# Reshaping a minibinder against phosphopantetheine adenylyltransferase

The binder covered a largely hydrophobic surface of bacterial phosphopantetheine adenylyltransferase, made of an exposed strand and the helices flanking it. All structures and binding outcomes described here were computed, and none was measured.

Target sequence: MKVLFPGSFDPFTEGHSNIVCRALRLFDSVVVAVGENSDKDCLFPASEREEQISRRYAGEPRVSVVRYSDMTVDCCRRNGCGAIVRGVRNARDLEYEQTVAAVNHRLAPEIDTLLFPADPALRDVSSTLERERLLHAANPGR

Starting binder, 67 residues: GDSDMEERYVLVVVGPDRPYLVKESKLPELMRALKRGEPLPEGAFEFDEAVREFPEILEEYARRARQ

The predicted pose of the binder on its target:
Amino acid sequence: MKVLFPGSFDPFTEGHSNIVCRALRLFDSVVVAVGENSDKDCLFPASEREEQISRRYAGEPRVSVVRYSDMTVDCCRRNGCGAIVRGVRNARDLEYEQTVAAVNHRLAPEIDTLLFPADPALRDVSSTLERERLLHAANPGR
Amino acid sequence: GDSDMEERYVLVVVGPDRPYLVKESKLPELMRALKRGEPLPEGAFEFDEAVREFPEILEEYARRARQ
Repeated sequence: MKVLFPGSFDPFTEGHSNIVCRALRLFDSVVVAVGENSDKDCLFPASEREEQISRRYAGEPRVSVVRYSDMTVDCCRRNGCGAIVRGVRNARDLEYEQTVAAVNHRLAPEIDTLLFPADPALRDVSSTLERERLLHAANPGR
Repeated sequence: GDSDMEERYVLVVVGPDRPYLVKESKLPELMRALKRGEPLPEGAFEFDEAVREFPEILEEYARRARQ
């Protein structure tokens, strides 16, 4: 099964790479889908974000990177993905992602949403443990 | 340590009323079972069932999501 990992990725972080790593343990391939927003909230154009992620995974043929500006379920169908993968960092994320997932399932009943809890060490790296952050970045899933 | 990896659960949203909670390692097995109409694998629970019978699993998922 192919899975879609959609997001803005502005930038693509170690938290995002942890989710991709976990998805690759479970599924055949991951499509990282960079959202092209109509808003000007991102620091970099989607094409640059896509290129940076593609370069990061140049040695991993099971990861591909695309851009999209339509509905996530349309992107999922276009790329032959059977599921959407999202990371959840907190209770607010969980509520939001469940709501979005319910809407996406209604639009595309064949597409499930998989909500992976984020690794706590990767979520709060900059706040408390500079040395520990460096060590965790080197070994995020030991 | 090891409990974090073994207890890490994924929430699967298949429909608005009946999400599933499943051990991360069992996720592909769950998805196959749902597609085929087969019984849930060990380590997979309907969300409402998990809330009632295994609150510690839900608390672990929520703790991961909060931190």

The binder's first strand paired with the target's strand at Thr113 and Leu115. Its first helix lay against target Arg22, Leu26 and Phe27, and its last helix reached toward target Leu94 and Pro117. Each trial altered the working design, the best one so far. Residues belong to the binder unless identified as the target's.

## The paired strand and its surroundings

Trial 1 combined L11K and P16M. Leu11 had rested on target Gln98 and Leu115, hydrogen-bonding to the latter's backbone, while Pro16 grazed target Ala102. The pair is worth a look because it severely impaired predicted binding. No reliable pose emerged, perhaps because lysine brought a charge into a greasy contact.

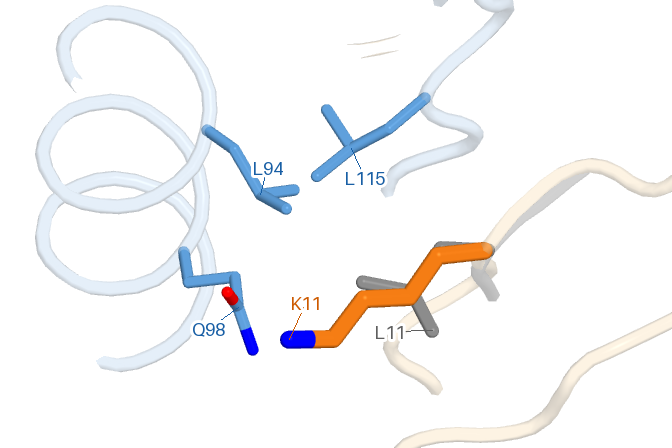
L11K overlaid on the earlier pose near target Leu94, Gln98 and Leu115, with the old side chain gray, the new one orange and target residues blue. Here and below, any dashes link polar atoms that lie close in one sampled model; the text goes by what most predictions agree on, which may be fewer bonds.

Trial 2 introduced G15S and A62E. Gly15 had only brushed target His105, and Ala62 had no lasting contact. The result was an improvement in predicted binding, and both changes entered the working design. Ser15 settled against His105 while Glu62 stayed free, making serine the likelier contributor, though it was not tested alone.

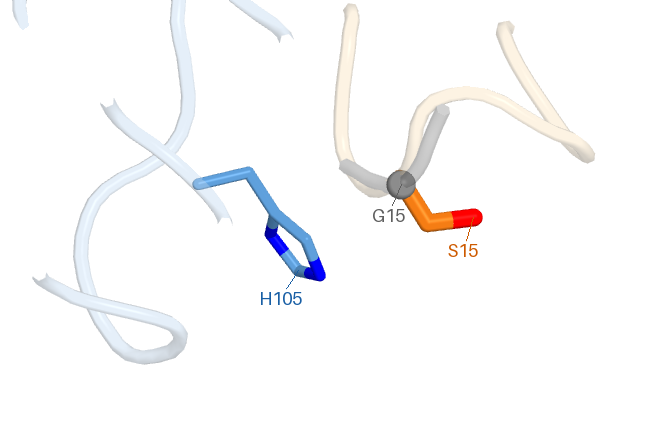
G15S beside target His105.

Trial 3 made the changes L11Q and V13D. Leu11 had touched target Gln98 and Leu115, and Val13 had met target Ala101 and paired with Thr113. The computed outcome was a steep decline, with no dependable pose. Polar groups, especially a charged aspartate, probably suited this nonpolar surface poorly.

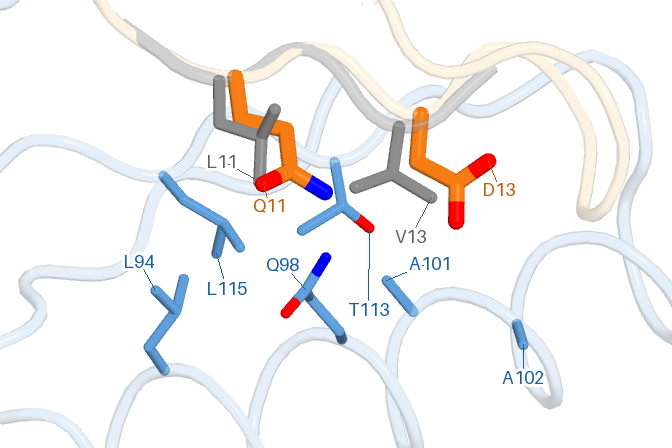
L11Q and V13D overlaid on the earlier pose near target Gln98, Ala101, Thr113 and Leu115.

Trial 4 paired L11I, again at target Gln98 and Leu115, with A65E, where alanine had made a backbone hydrogen bond to target Asn90. This binder was a weaker predicted hit than the working design. Ile11 kept the strand pairing and reached target Leu94, and Glu65 formed a salt bridge with target Arg92. However, the pose shifted and Tyr61 lost its hydrogen bond to the target's Leu115 backbone, which may have outweighed those gains.

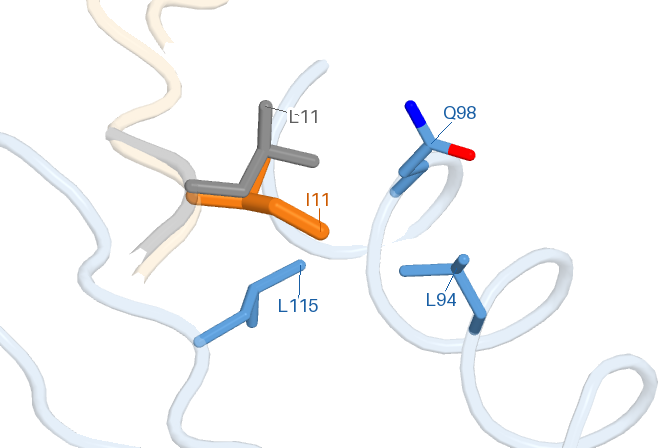
L11I among target Leu94, Gln98 and Leu115.

Trial 5 put in R8E and Q67L. Arg8 had lain against target Arg22, close to the like charge of Arg25, and Gln67 had touched target Pro120 and hydrogen-bonded to Arg123 through its backbone. Predicted affinity fell. Leu67 kept that bond but not the Pro120 contact, and Glu8 found no steady partner. Lost packing may have cost more than relieving the repulsion gained.

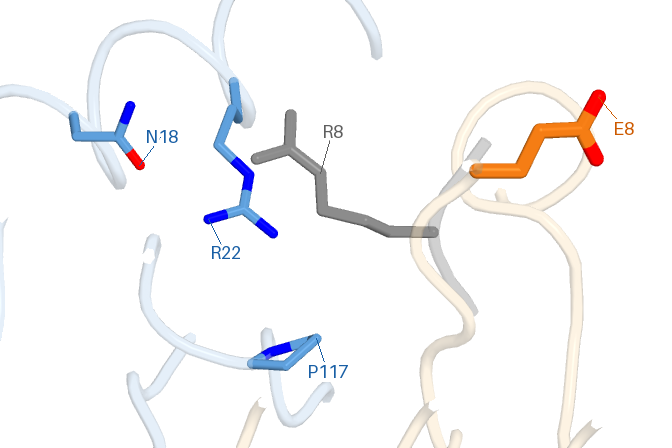
R8E near target Asn18, Arg22 and Pro117.

Trial 6 tried V10K and P16K. Val10 had sat on target Leu114 and Phe116, and Pro16 on target Ala102 and His105. Modelled affinity was greatly diminished, and no convincing pose remained. Burying lysine against leucine and phenylalanine would be costly, although losing the proline could also have mattered.

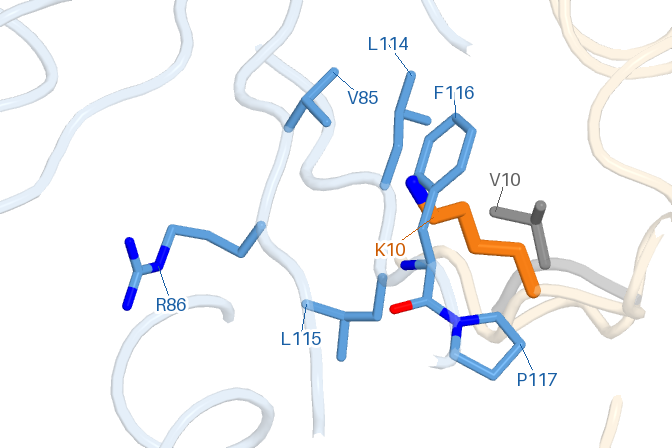
V10K overlaid on the earlier pose near target Leu114 and Phe116.

Trial 7 joined V12E and R66I. Val12 had contacted target Leu114, and Arg66 had lain along target Asn90 and Ala91. This pair merits attention because it sharply weakened predicted binding. The binder had no trustworthy placement, plausibly because glutamate could not keep its surrounding water against Leu114.

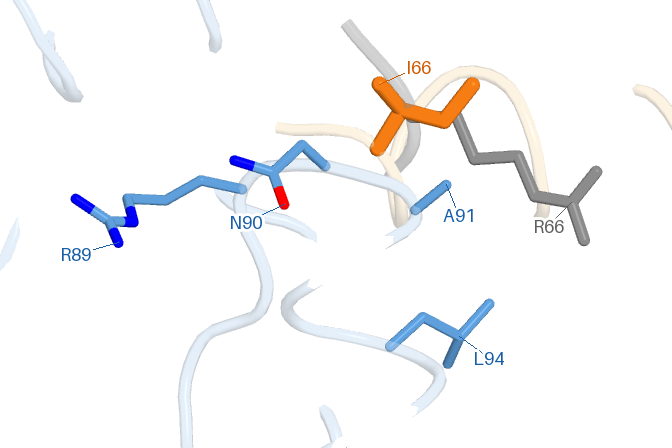
R66I overlaid on the earlier pose near target Asn90 and Ala91.

## The flanking helices

Trial 8 introduced K35E and Q67K. Lys35 had skimmed target Glu110, while Gln67 met target Pro120 and Arg123. What followed was a large decline in predicted binding, without a credible pose. Each change put a like charge near a target residue, so repulsion was possible, though such peripheral contacts hardly explained so large a loss.

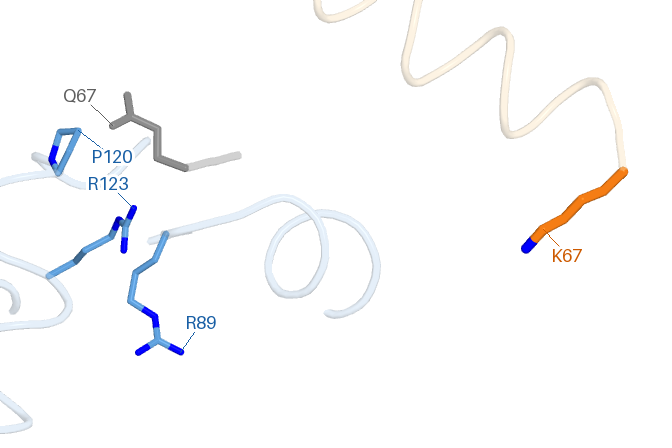
Q67K overlaid on the earlier pose near target Arg89, Pro120 and Arg123.

Trial 9 made the changes Y9L and E24Y. Tyr9 had scarcely reached target Pro117, whereas Glu24 had rested on target Phe116 and formed a salt bridge with Arg22. The modelled outcome was a severe decline, and the pose became uncertain. Tyrosine could not replace that charge pairing, and Y9L may also have disturbed the binder's fold.

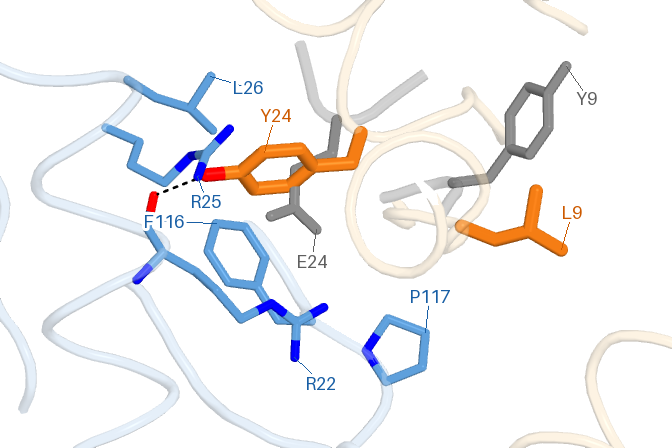
E24Y and Y9L with target Arg22, Phe116 and Pro117.

## The strand's end and the central helix contacts

Trial 10 combined M5A, at a position without stable target contact, with S15G, removing the serine that leaned on target His105. This binder was a weaker predicted hit. Ala5 stayed free, Gly15 merely brushed target Ala102 and His105, and Pro16 lost its packing on Ala102. This supported a role for serine in seating the strand's end.

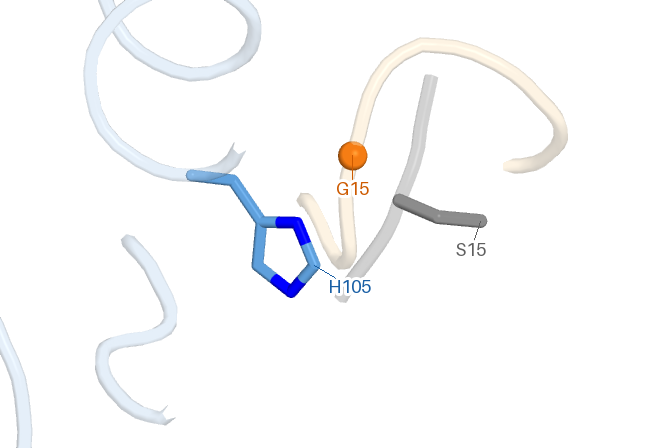
S15G beside target His105.

Trial 11 put in V13I and P19F. Val13 had touched target Ala101 and paired with Thr113, while Pro19 had no regular partner. Predicted affinity rose, and both changes were carried forward. Ile13 kept those contacts and extended to target Gln98 and Leu115. Phe19 also covered Gln98, which Leu11 relinquished. The larger hydrophobic side chains probably filled this space better, but their contributions were not separated.

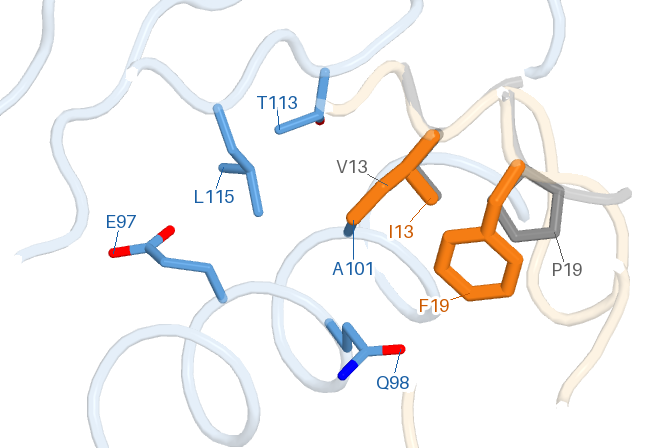
V13I and P19F near target Gln98, Ala101, Thr113 and Leu115.

Trial 12 tested L11H and S15Q. Leu11 had packed and paired with target Leu115, and Ser15 had rested on target His105. Computed affinity dropped below that of the working design. In a shifted pose, His11 met target Phe116 and lost the backbone pairing, Gln15 only grazed target His105 and Asp112, and Val14 lost its hydrogen bond to His105. The strand seemed to have been pushed out of its seat.

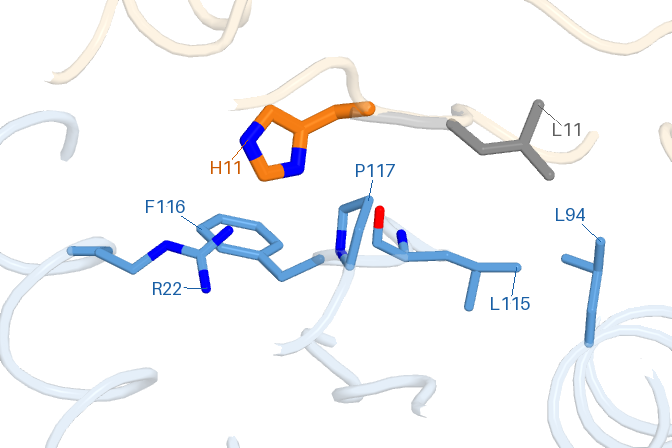
L11H near target Leu94, Leu115 and Phe116.

## The last helix and outlying positions

Trial 13 brought together E62L and A65L. Glu62 had barely reached target Arg123, and Ala65 by now had no persistent contact. The pair is worth a look because it improved predicted binding, and both changes were kept. Leu62 remained free, while Leu65 nestled against target Val88, Asn90 and Leu94, probably adding a hydrophobic anchor.

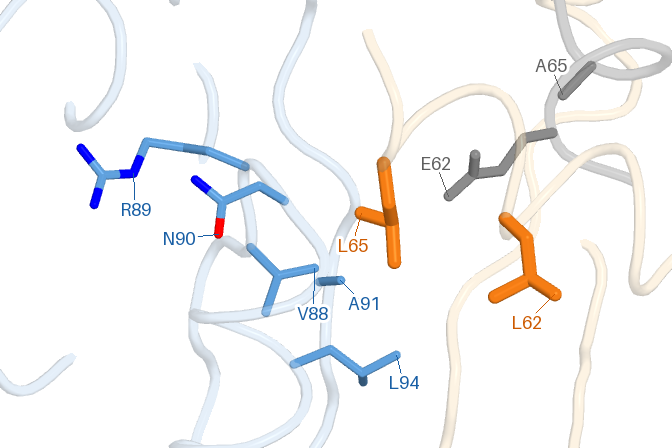
A65L and E62L near target Val88, Asn90 and Leu94, with the old binder overlaid on the new pose.

Trial 14 introduced K35R and L62E. Lys35 had lightly touched target Met1 and Glu110, and Leu62 had no steady partner. There was essentially no shift in predicted binding, so the working design stood. Arg35 just brushed Met1, and Glu62 stayed free. This tolerance at position 62 pointed to Leu65 as the source of the preceding gain.

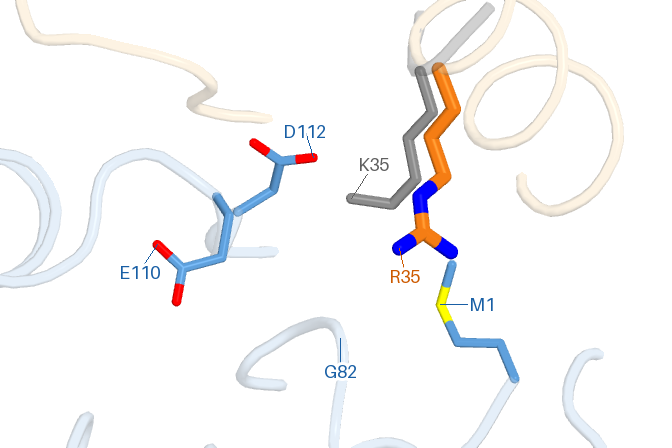
K35R near target Met1, Glu110 and Asp112.

Trial 15 made the changes L11I and F54L. Leu11 had lain against target Leu115, and Phe54 had no consistent target contact. The predicted outcome was a decline. Leu54 stayed off the target, while Ile11 kept its pairing and reached target Leu94. As in trial 4, the pose shifted and Tyr61 lost its hydrogen bond, suggesting that isoleucine's branching near the backbone fitted less well than leucine's shape.

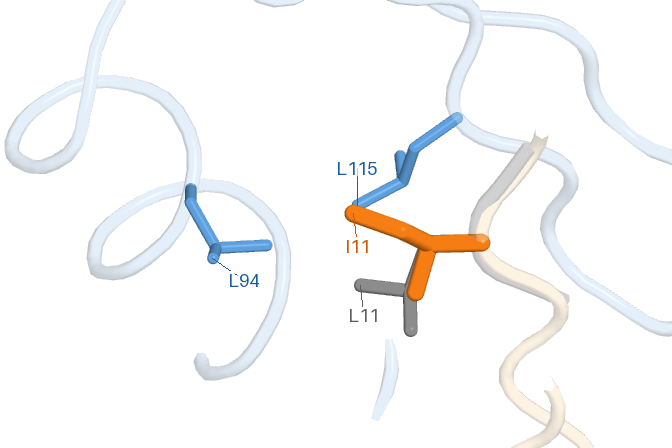
L11I near target Leu94 and Leu115, with the old binder overlaid on the new pose.

Trial 16 combined G43E and F47Y, both at positions without lasting target contact. This binder was a weaker predicted hit than the working design. Neither new residue engaged the target, and although Tyr61 regained target Leu94, the contacts did not explain the loss.

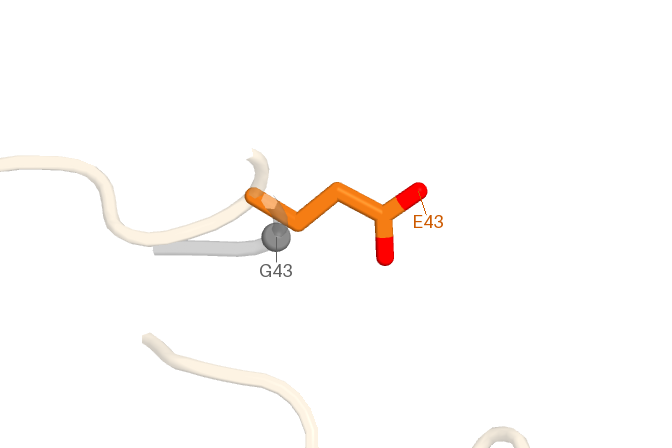
G43E, with no target residue close enough to be drawn.

## The interface as a whole

The best design came from trial 13 and differed from the start by V13I, G15S, P19F, A62L and A65L. It had a confidently modelled interface and was predicted to bind far better than the starting binder.

Final binder: GDSDMEERYVLVIVSPDRFYLVKESKLPELMRALKRGEPLPEGAFEFDEAVREFPEILEEYLRRLRQ

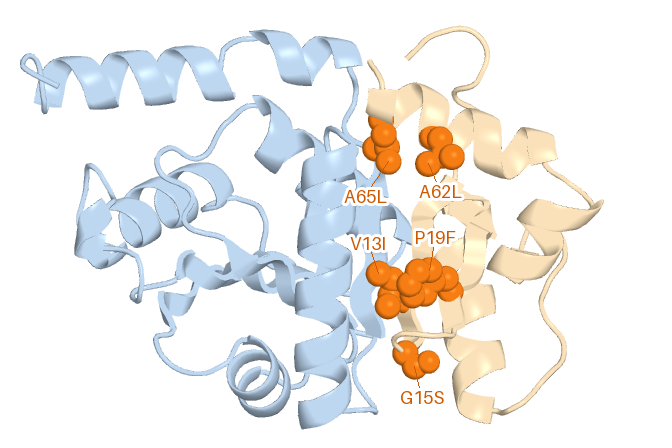
The final complex, with the target pale blue, the binder pale orange and side chains that differ from the start as orange spheres.

The predictions favored a hydrophobic strand at binder positions 10 to 13, paired with the target's Thr113 and Leu115 backbone. That meant valines at 10 and 12, leucine at 11 and isoleucine at 13, followed by a small serine at 15 against target His105. They also favored Phe19 over target Gln98 and Leu65 beside target Val88 and Leu94. The best design retained the Glu24 salt bridge to target Arg22, nonpolar packing by Leu27 and Met31 on target Leu114, and the Tyr61 hydrogen bond. Position 62 accepted either leucine or glutamate.

Because changes came in pairs, individual blame remained uncertain. Still, the predictions argued against charged or polar side chains at positions 10 to 13, replacing Leu11 even with isoleucine, giving up the acid at 24, and placing like charges near target Glu110 and Arg123.